User: The target is a SPOR domain-containing protein from Herpetosiphon.

Target sequence: MRWLIWMSCLFLLASCSSAEPNIGSMTQSPINDKDPLMTQITNPHLERSARVLATSDLSLTQEPAFVPAQTLGAQEALGLYNETWQMHVALYAFENQHQHQAAIQSLKQQLPSQGVYSSFGSNGPILFAAYAPNDGSTGDPIRAKHQVAKLATLFAGEE

Starting minibinder sequence: SAEERARLIEEYRRIAEENGVSPEDRERLENYYRLLAEERIEIDVFLEFAGNELKKAIRRAAQ

A model of the two together, with the target as the first chain:
Amino acid sequence: MRWLIWMSCLFLLASCSSAEPNIGSMTQSPINDKDPLMTQITNPHLERSARVLATSDLSLTQEPAFVPAQTLGAQEALGLYNETWQMHVALYAFENQHQHQAAIQSLKQQLPSQGVYSSFGSNGPILFAAYAPNDGSTGDPIRAKHQVAKLATLFAGEE
Amino acid sequence: SAEERARLIEEYRRIAEENGVSPEDRERLENYYRLLAEERIEIDVFLEFAGNELKKAIRRAAQ
Repeated sequence: MRWLIWMSCLFLLASCSSAEPNIGSMTQSPINDKDPLMTQITNPHLERSARVLATSDLSLTQEPAFVPAQTLGAQEALGLYNETWQMHVALYAFENQHQHQAAIQSLKQQLPSQGVYSSFGSNGPILFAAYAPNDGSTGDPIRAKHQVAKLATLFAGEE
Repeated sequence: SAEERARLIEEYRRIAEENGVSPEDRERLENYYRLLAEERIEIDVFLEFAGNELKKAIRRAAQ
């Protein structure tokens, strides 16, 4: 009986995460190594994480990180943006992973308190942070959340 | 919490075994468990993607 309850929850989650058409992502190259911001990346772990995100089906363009690296004590930062979902992504390179928890708390204090979905993740020295509106302004909030979570998972899986 | 993450992983492993999920699908799920245990993803992200993969794995095993 508990399995049927769990399976029902899993079915609901799977329904929310069903494959969506990726028509918007087919129109643009997500990241270009000739972009001036990409050519300024010096940390090899940061570059690798950026290249992993470039394999997503989302069109990502470079922008300044939505919180500057120095505010978090990061050595370097890269900002990425998806116009379809108005999603802001930031990757931060730290000297060590122990700095990530304090940085996440600082990021949470600087993000909007409502109207966005955000997600954070660690992978070695790199901290991932992303947020997008979840108030219906860019479409179905469940789909907006899914797109953020998809990037977080892609980032997290990099070896 | 680390206890909540461990409980979720144990529950997912139990469900996969009881539903006859293939060794290949179990290995794919283990990758998600590692991400969760190492705090590389948040719990809600895990539930979304590992849950979907478990559902697919159970469907494949039922065929």

Expert: All structures and binding effects discussed here are computed, and only experiments could confirm them.

User: Binder E11, in helix 1, only grazes target R2. What does E11Y do?

Expert: The score is essentially unchanged, so E11 stays. The tyrosine finds no lasting contact, although the pose shifts and binder E42 gains a hydrogen bond to the target's F120 backbone.

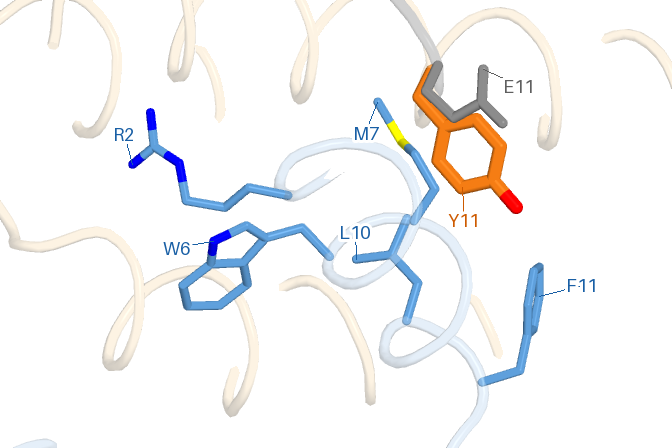
E11Y near target R2, W6, M7, L10 and F11, with the old side chain gray, the new one orange and target residues blue. In every panel, a dashed line is a polar contact in that particular model; the text counts only contacts that most of the models share.

User: Its neighbor Y12 has no stable contact with the target. What about Y12F?

Expert: This mutant is superior by the score and becomes the best design so far. F12 makes no stable contact either, but the binder repositions, and its loop residues E39 and E42 hydrogen-bond to target Q101 and the F120 backbone, respectively. Removing the hydroxyl probably acts indirectly. The E42 bond also appears with E11Y, so it hardly explains the gain alone.

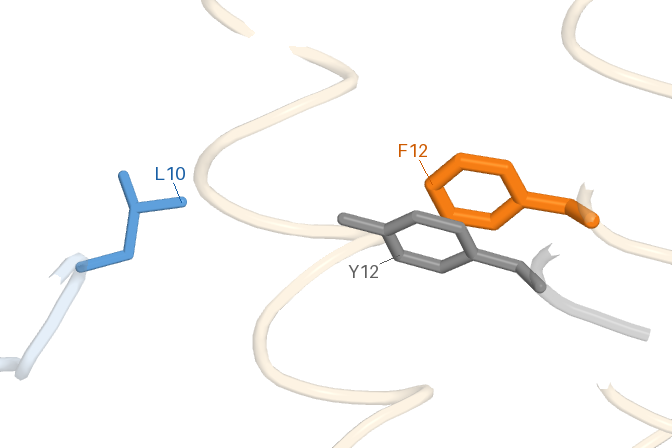
Y12F beside target L10.

User: Now E39K, R40K, E42D and F49R together. E39 and E42 make those hydrogen bonds, and E42 also rests against target S119 and F120. Loop residue R40 lies against target S122 and A156 and bonds to the A156 and E158 backbones. F49, in helix 3, covers target H146, A149 and K150.

Expert: The modelled interaction gets much weaker, with no reliable pose, and the set is dropped. Shortening E42, removing R40's branched hydrogen-bonding group or putting a positive charge near target K150 could each hurt, but their effects cannot be separated.

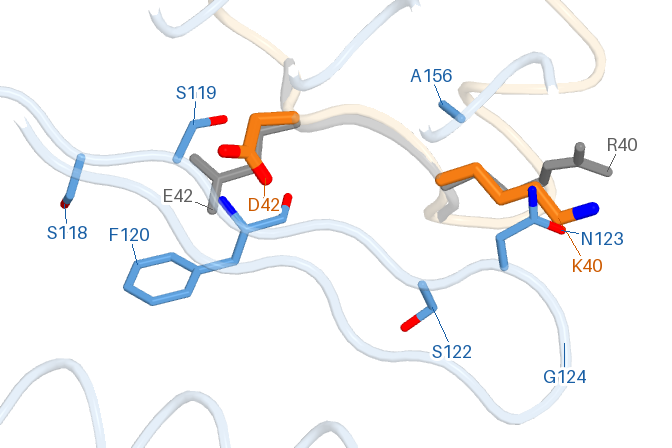
R40K and E42D overlaid on the earlier pose, with target S119, F120, S122, N123 and A156.

User: Binder R34, in helix 2, forms a salt bridge with target E159. How does R34Q fare?

Expert: It is inferior by the score, so R34 stays. Glutamine holds no contact and the pose moves, probably because a shorter, neutral side chain cannot replace the charge pairing.

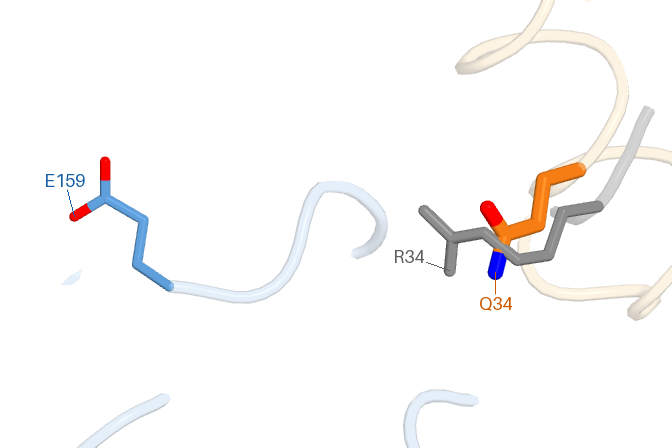
R34Q and target E159.

User: N31, also in helix 2, lacks a lasting target contact. What happens with N31K?

Expert: The modelled interaction weakens, and N31 is kept. Lysine makes no contact either. In the shifted pose, binder R40 gains a backbone hydrogen bond with target S122, while E39 and E42 lose their bonds to Q101 and F120. Any effect of the lysine seems indirect.

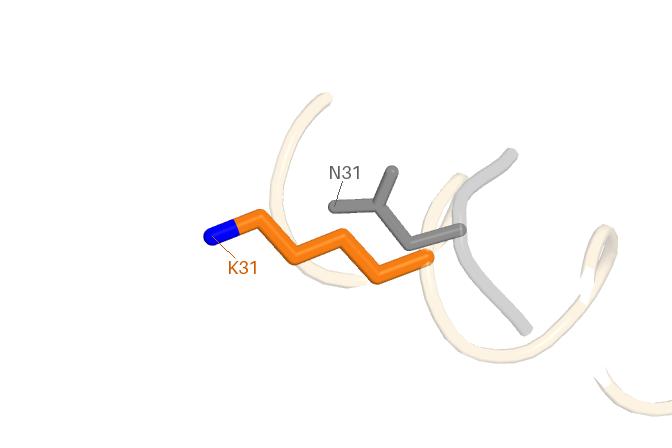
N31K, with no target residue close enough to draw.

User: Binder I41, in the loop, lightly brushes target F120, A152, T153 and A156. And I41M?

Expert: The modelled interaction gets stronger, making this the best design so far. M41 settles against T153 and A156. Binder R40 also gains packing with target N123, V45 with A152, and F49 with T153. The longer, flexible methionine plausibly fits this patch of small helical residues more closely.

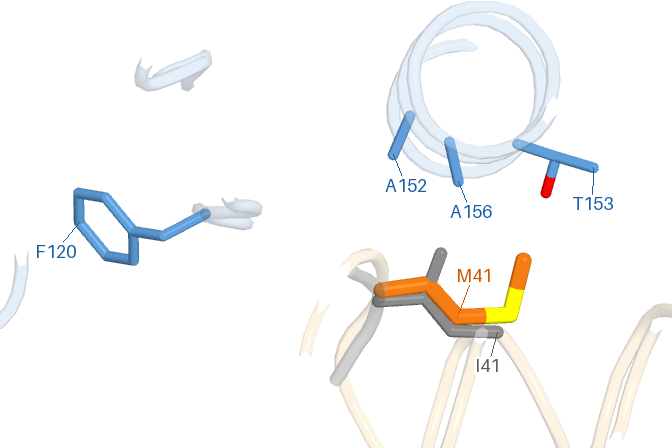
I41M among target F120, A152, T153 and A156.

User: V45, in binder helix 3, sits against target A149 and A152. What does V45N give?

Expert: A far inferior score, so valine stays. N45 still touches A149 and hydrogen-bonds to target S119, as does binder E42, while binder I15 reaches target M7. However, the packing on A152 goes, M41 leaves A156, and E39 loses its bonds to Q101 and S122. In this sequence, the new polar contacts apparently fail to make up for those losses.

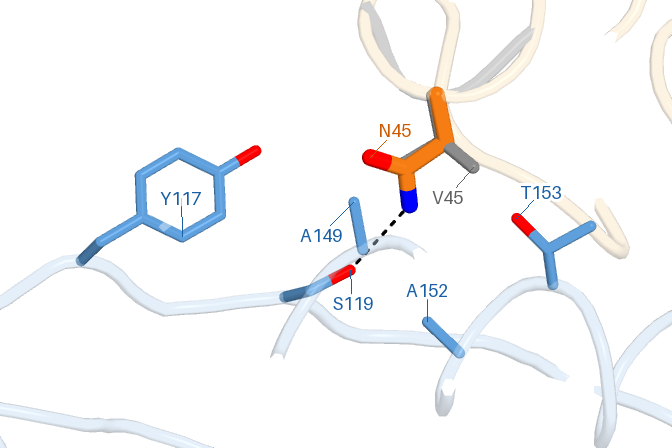
V45N near target Y117, S119, A149, A152 and T153, with the old binder overlaid on the new pose.

User: Consider Y32Q, R40L, D44Y and F49M. Binder Y32, in helix 2, skims target T153, and D44, in helix 3, touches and hydrogen-bonds to target Y117. R40 contacts S122, N123, A156 and E158, while F49 covers H146, A149, K150 and T153.

Expert: By the score, this mutant is far inferior, and it is set aside. No dependable pose emerges. Leucine cannot make R40's side-chain hydrogen bonds and methionine lacks F49's broad ring, but neither can be singled out from this result.

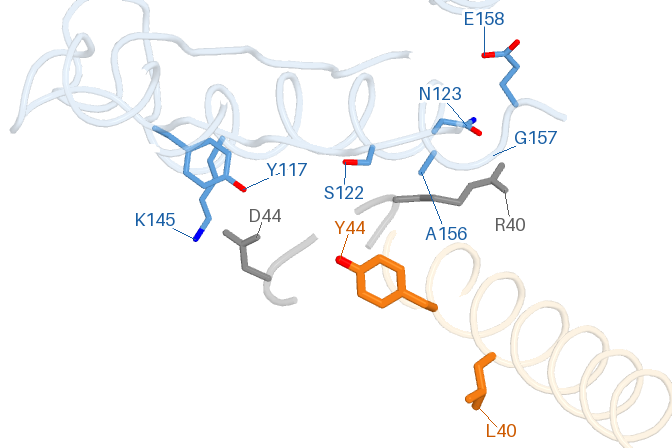
R40L and D44Y overlaid on the earlier pose, with target Y117, S122, N123, K145, A156 and E158.

User: What about R40H, M41L, E42F and F49D? R40 and F49 have those same contacts, M41 rests on target T153 and A156, and E42 touches F120 and bonds to its backbone.

Expert: The modelled interaction is much weaker, and none of these is kept. The binder has no well-defined placement. Remodelling the loop while putting a charge on F49's largely nonpolar patch may remove several supports at once.

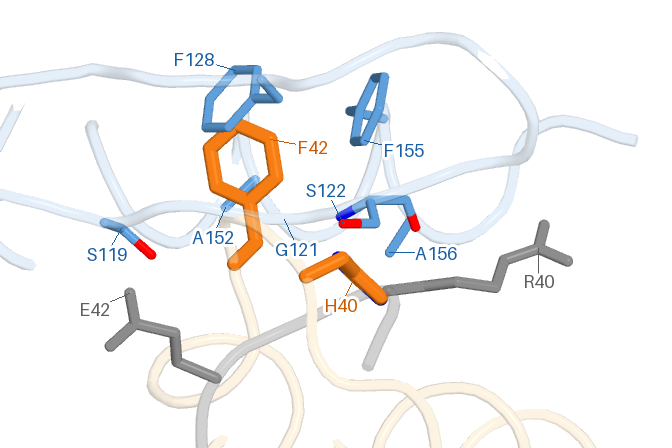
R40H and E42F overlaid on the earlier pose, with target S119, G121, S122, F128, A152, F155 and A156.

User: Binder E48, in helix 3, lies against target H146 and hydrogen-bonds to it. How does E48L do?

Expert: It scores far below the best design so far, and E48 stays. Leucine still touches H146, but the hydrogen bond is gone and the pose shifts. This suggests that the histidine needs a polar partner as well as packing.

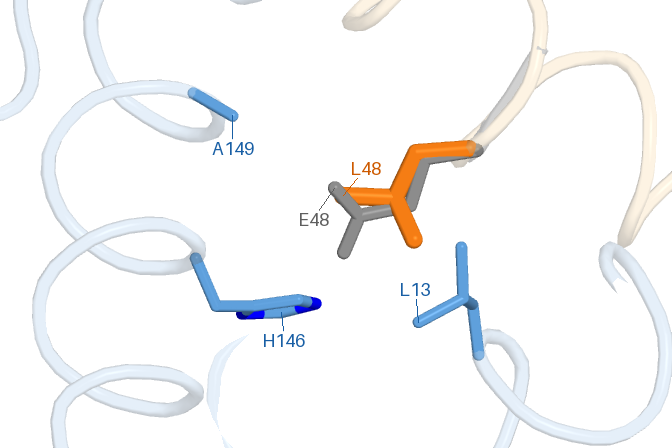
E48L near target L13, H146 and A149, with the old binder overlaid on the new pose.

User: N31 still makes no stable contact. What does N31K do with M41 present?

Expert: The score holds about level, and the substitution is not adopted. K31 again has no lasting partner, so the contacts do not explain why its earlier penalty disappears.

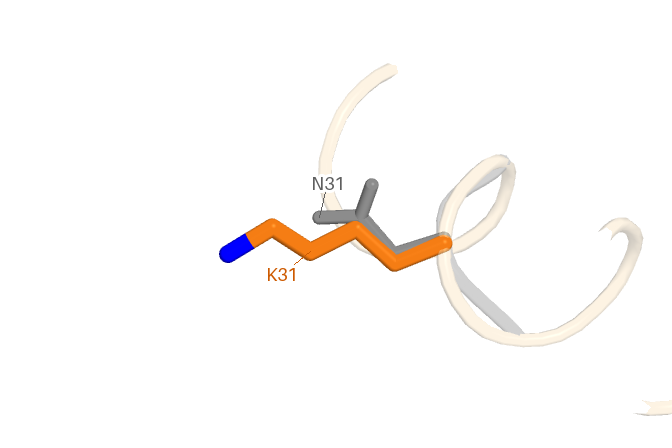
N31K with the old binder overlaid on the new pose and no target residue close enough to draw.

User: Binder N19, in helix 1, also has no steady partner on the target. And N19E?

Expert: The modelled interaction is about as strong as before, so N19 remains. The pose moves, but the glutamate engages nothing consistently, which may be why its charge matters little.

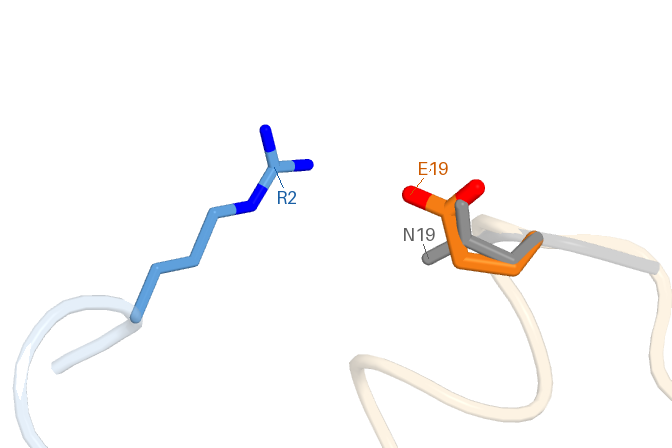
N19E near target R2, with the old binder overlaid on the new pose.

User: Back to binder R34 and its salt bridge with target E159: what about R34Y?

Expert: The modelled interaction gets weaker, and arginine stays. Tyrosine keeps no hold on the target. Since both glutamine and tyrosine fall short, the positive charge is probably what counts.

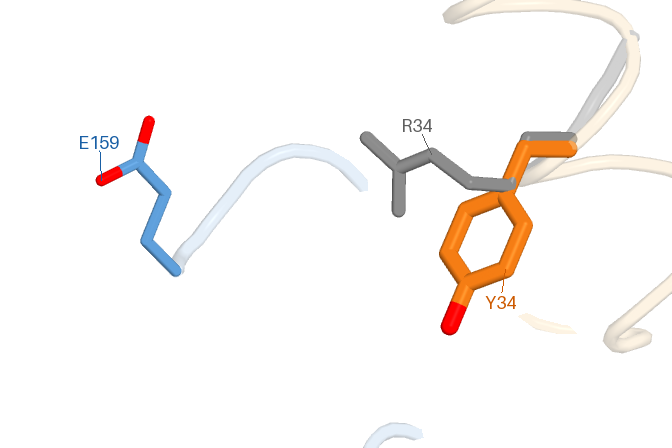
R34Y and target E159.

User: Binder R40 packs against target S122, N123 and A156 and bonds to the A156 and E158 backbones. What does R40L do alone?

Expert: The result is far inferior by the score and is discarded. This single substitution is enough to leave no reliable pose. Arginine likely anchors the loop by donating hydrogen bonds to backbone carbonyls at the end of the target helix, which leucine's side chain cannot do.

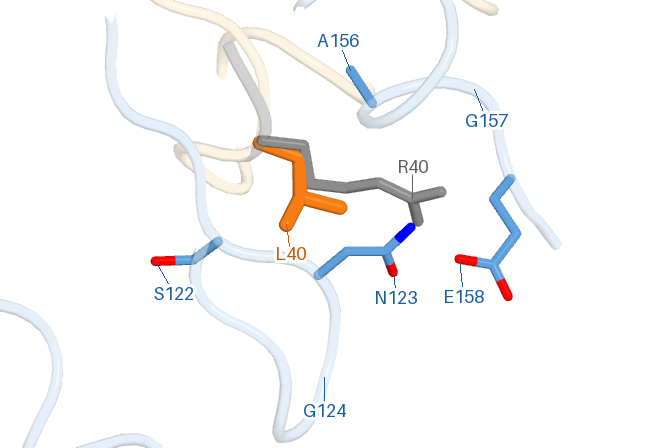
R40L overlaid on the earlier pose, with target S122, N123, G124, A156, G157 and E158.

User: Binder E48 has its packing and hydrogen bond with target H146. How about E48K?

Expert: The modelled interaction weakens sharply, so E48 is retained. The binder finds no convincing pose. Neither lysine nor leucine can accept a hydrogen bond through its side chain, which may explain both results. Lysine might also be repelled by target K145 and K150.

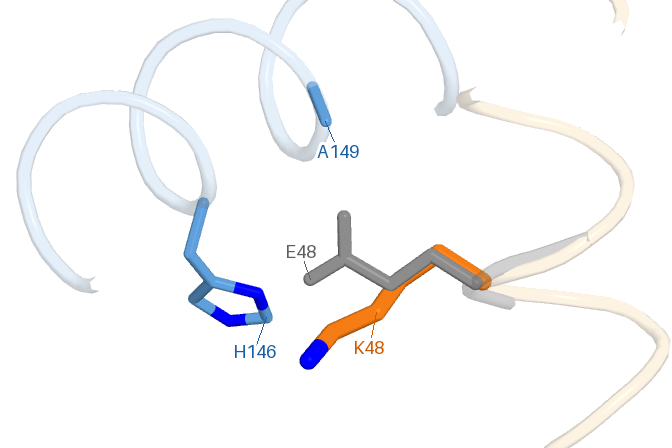
E48K overlaid on the earlier pose, with target H146 and A149.

User: Take N19E, N31K, M41I and V45N together. Binder N19 and N31 have no stable contacts, M41 rests on target T153 and A156, and V45 on A149 and A152.

Expert: The combination is superior by the score and is now the best design so far. E19 and K31 stay unengaged, and the restored I41 touches the target only lightly. N45 packs against A149 and hydrogen-bonds to its backbone, to S119 and to T153, linking a target helix and strand. Binder Y32 now meets T153. R40 trades packing on N123 for a hydrogen bond and gains a backbone bond with S122, while E39 loses its bonds to Q101 and S122.

V45N alone scores far worse, so context matters. Isoleucine at 41 may let the asparagine settle better than methionine does, but no mutant isolates that pairing.

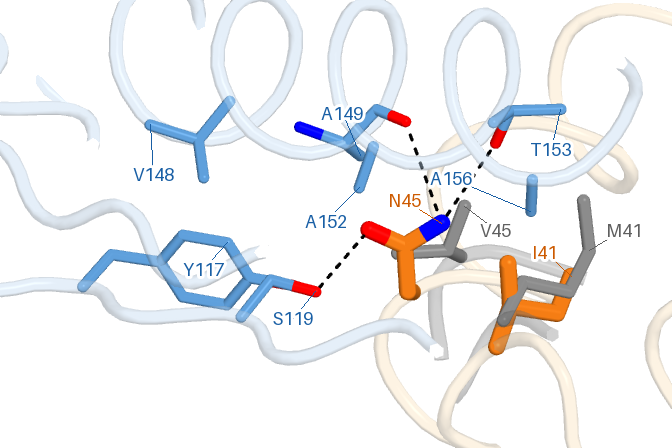
V45N and M41I among target Y117, S119, V148, A149, A152, T153 and A156.

User: What of Y32L, R40K, D44E and E48Y? Binder Y32 rests on target T153, and R40 engages S122, N123, A156 and E158. D44 now forms a salt bridge with K145, while E48 lies against K145, H146 and A149 and bonds to H146.

Expert: A much weaker modelled interaction results, without a trustworthy pose, and the set is dropped. Although R40K and D44E preserve charge, they change hydrogen-bond geometry or reach, and E48Y removes the carboxylate beside H146. The cause cannot be assigned to any one of them.

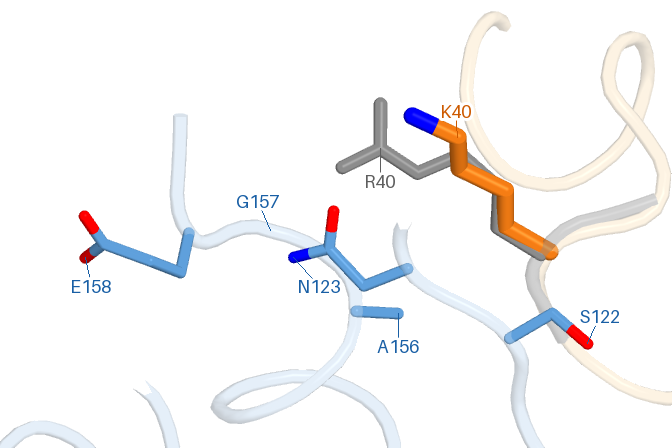
R40K overlaid on the earlier pose, with target S122, N123, A156, G157 and E158.

User: Which design is best overall, and what does this target want?

Expert: The best carries Y12F, N19E, N31K and V45N, with position 41 back to isoleucine. It is far superior to the start by the score, and its interface is predicted with confidence.

Final sequence: SAEERARLIEEFRRIAEEEGVSPEDRERLEKYYRLLAEERIEIDNFLEFAGNELKKAIRRAAQ

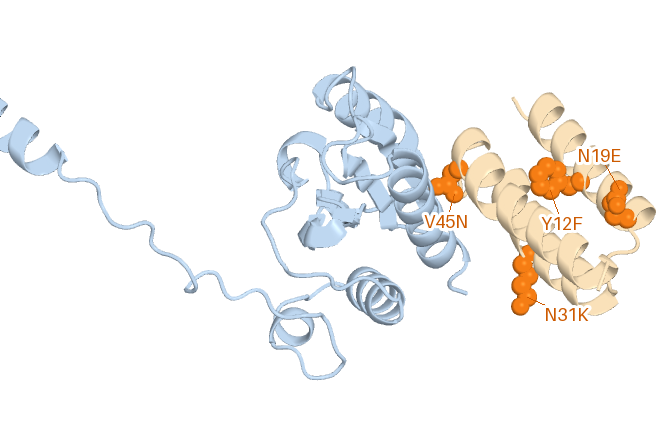
The final complex, with the target pale blue, the binder pale orange and side chains that differ from the start as orange spheres.

The predictions favor arginine at binder position 40, bonding to target N123 and the A156 and E158 backbones, and glutamate at 48, accepting a hydrogen bond from H146. They also favor a positive charge at 34, facing target E159.

Around these, binder Y32, L35 and F49 supply aromatic or nonpolar packing along the target helix from A149 to G157, and N52 rests on H146. Acidic E42 and D44 pair with target K108 and K145, and E42 also bonds to the F120 backbone. None of these is substituted alone, so their individual importance is less certain.

Positions 41 and 45 are best judged together: methionine works with valine, while asparagine is favored only alongside I41, E19 and K31. Away from the contacts, phenylalanine is preferred to tyrosine at 12. The predictions argue against neutral residues at 34, leucine at 40, leucine or lysine at 48, and combinations that replace R40 along with other interface residues.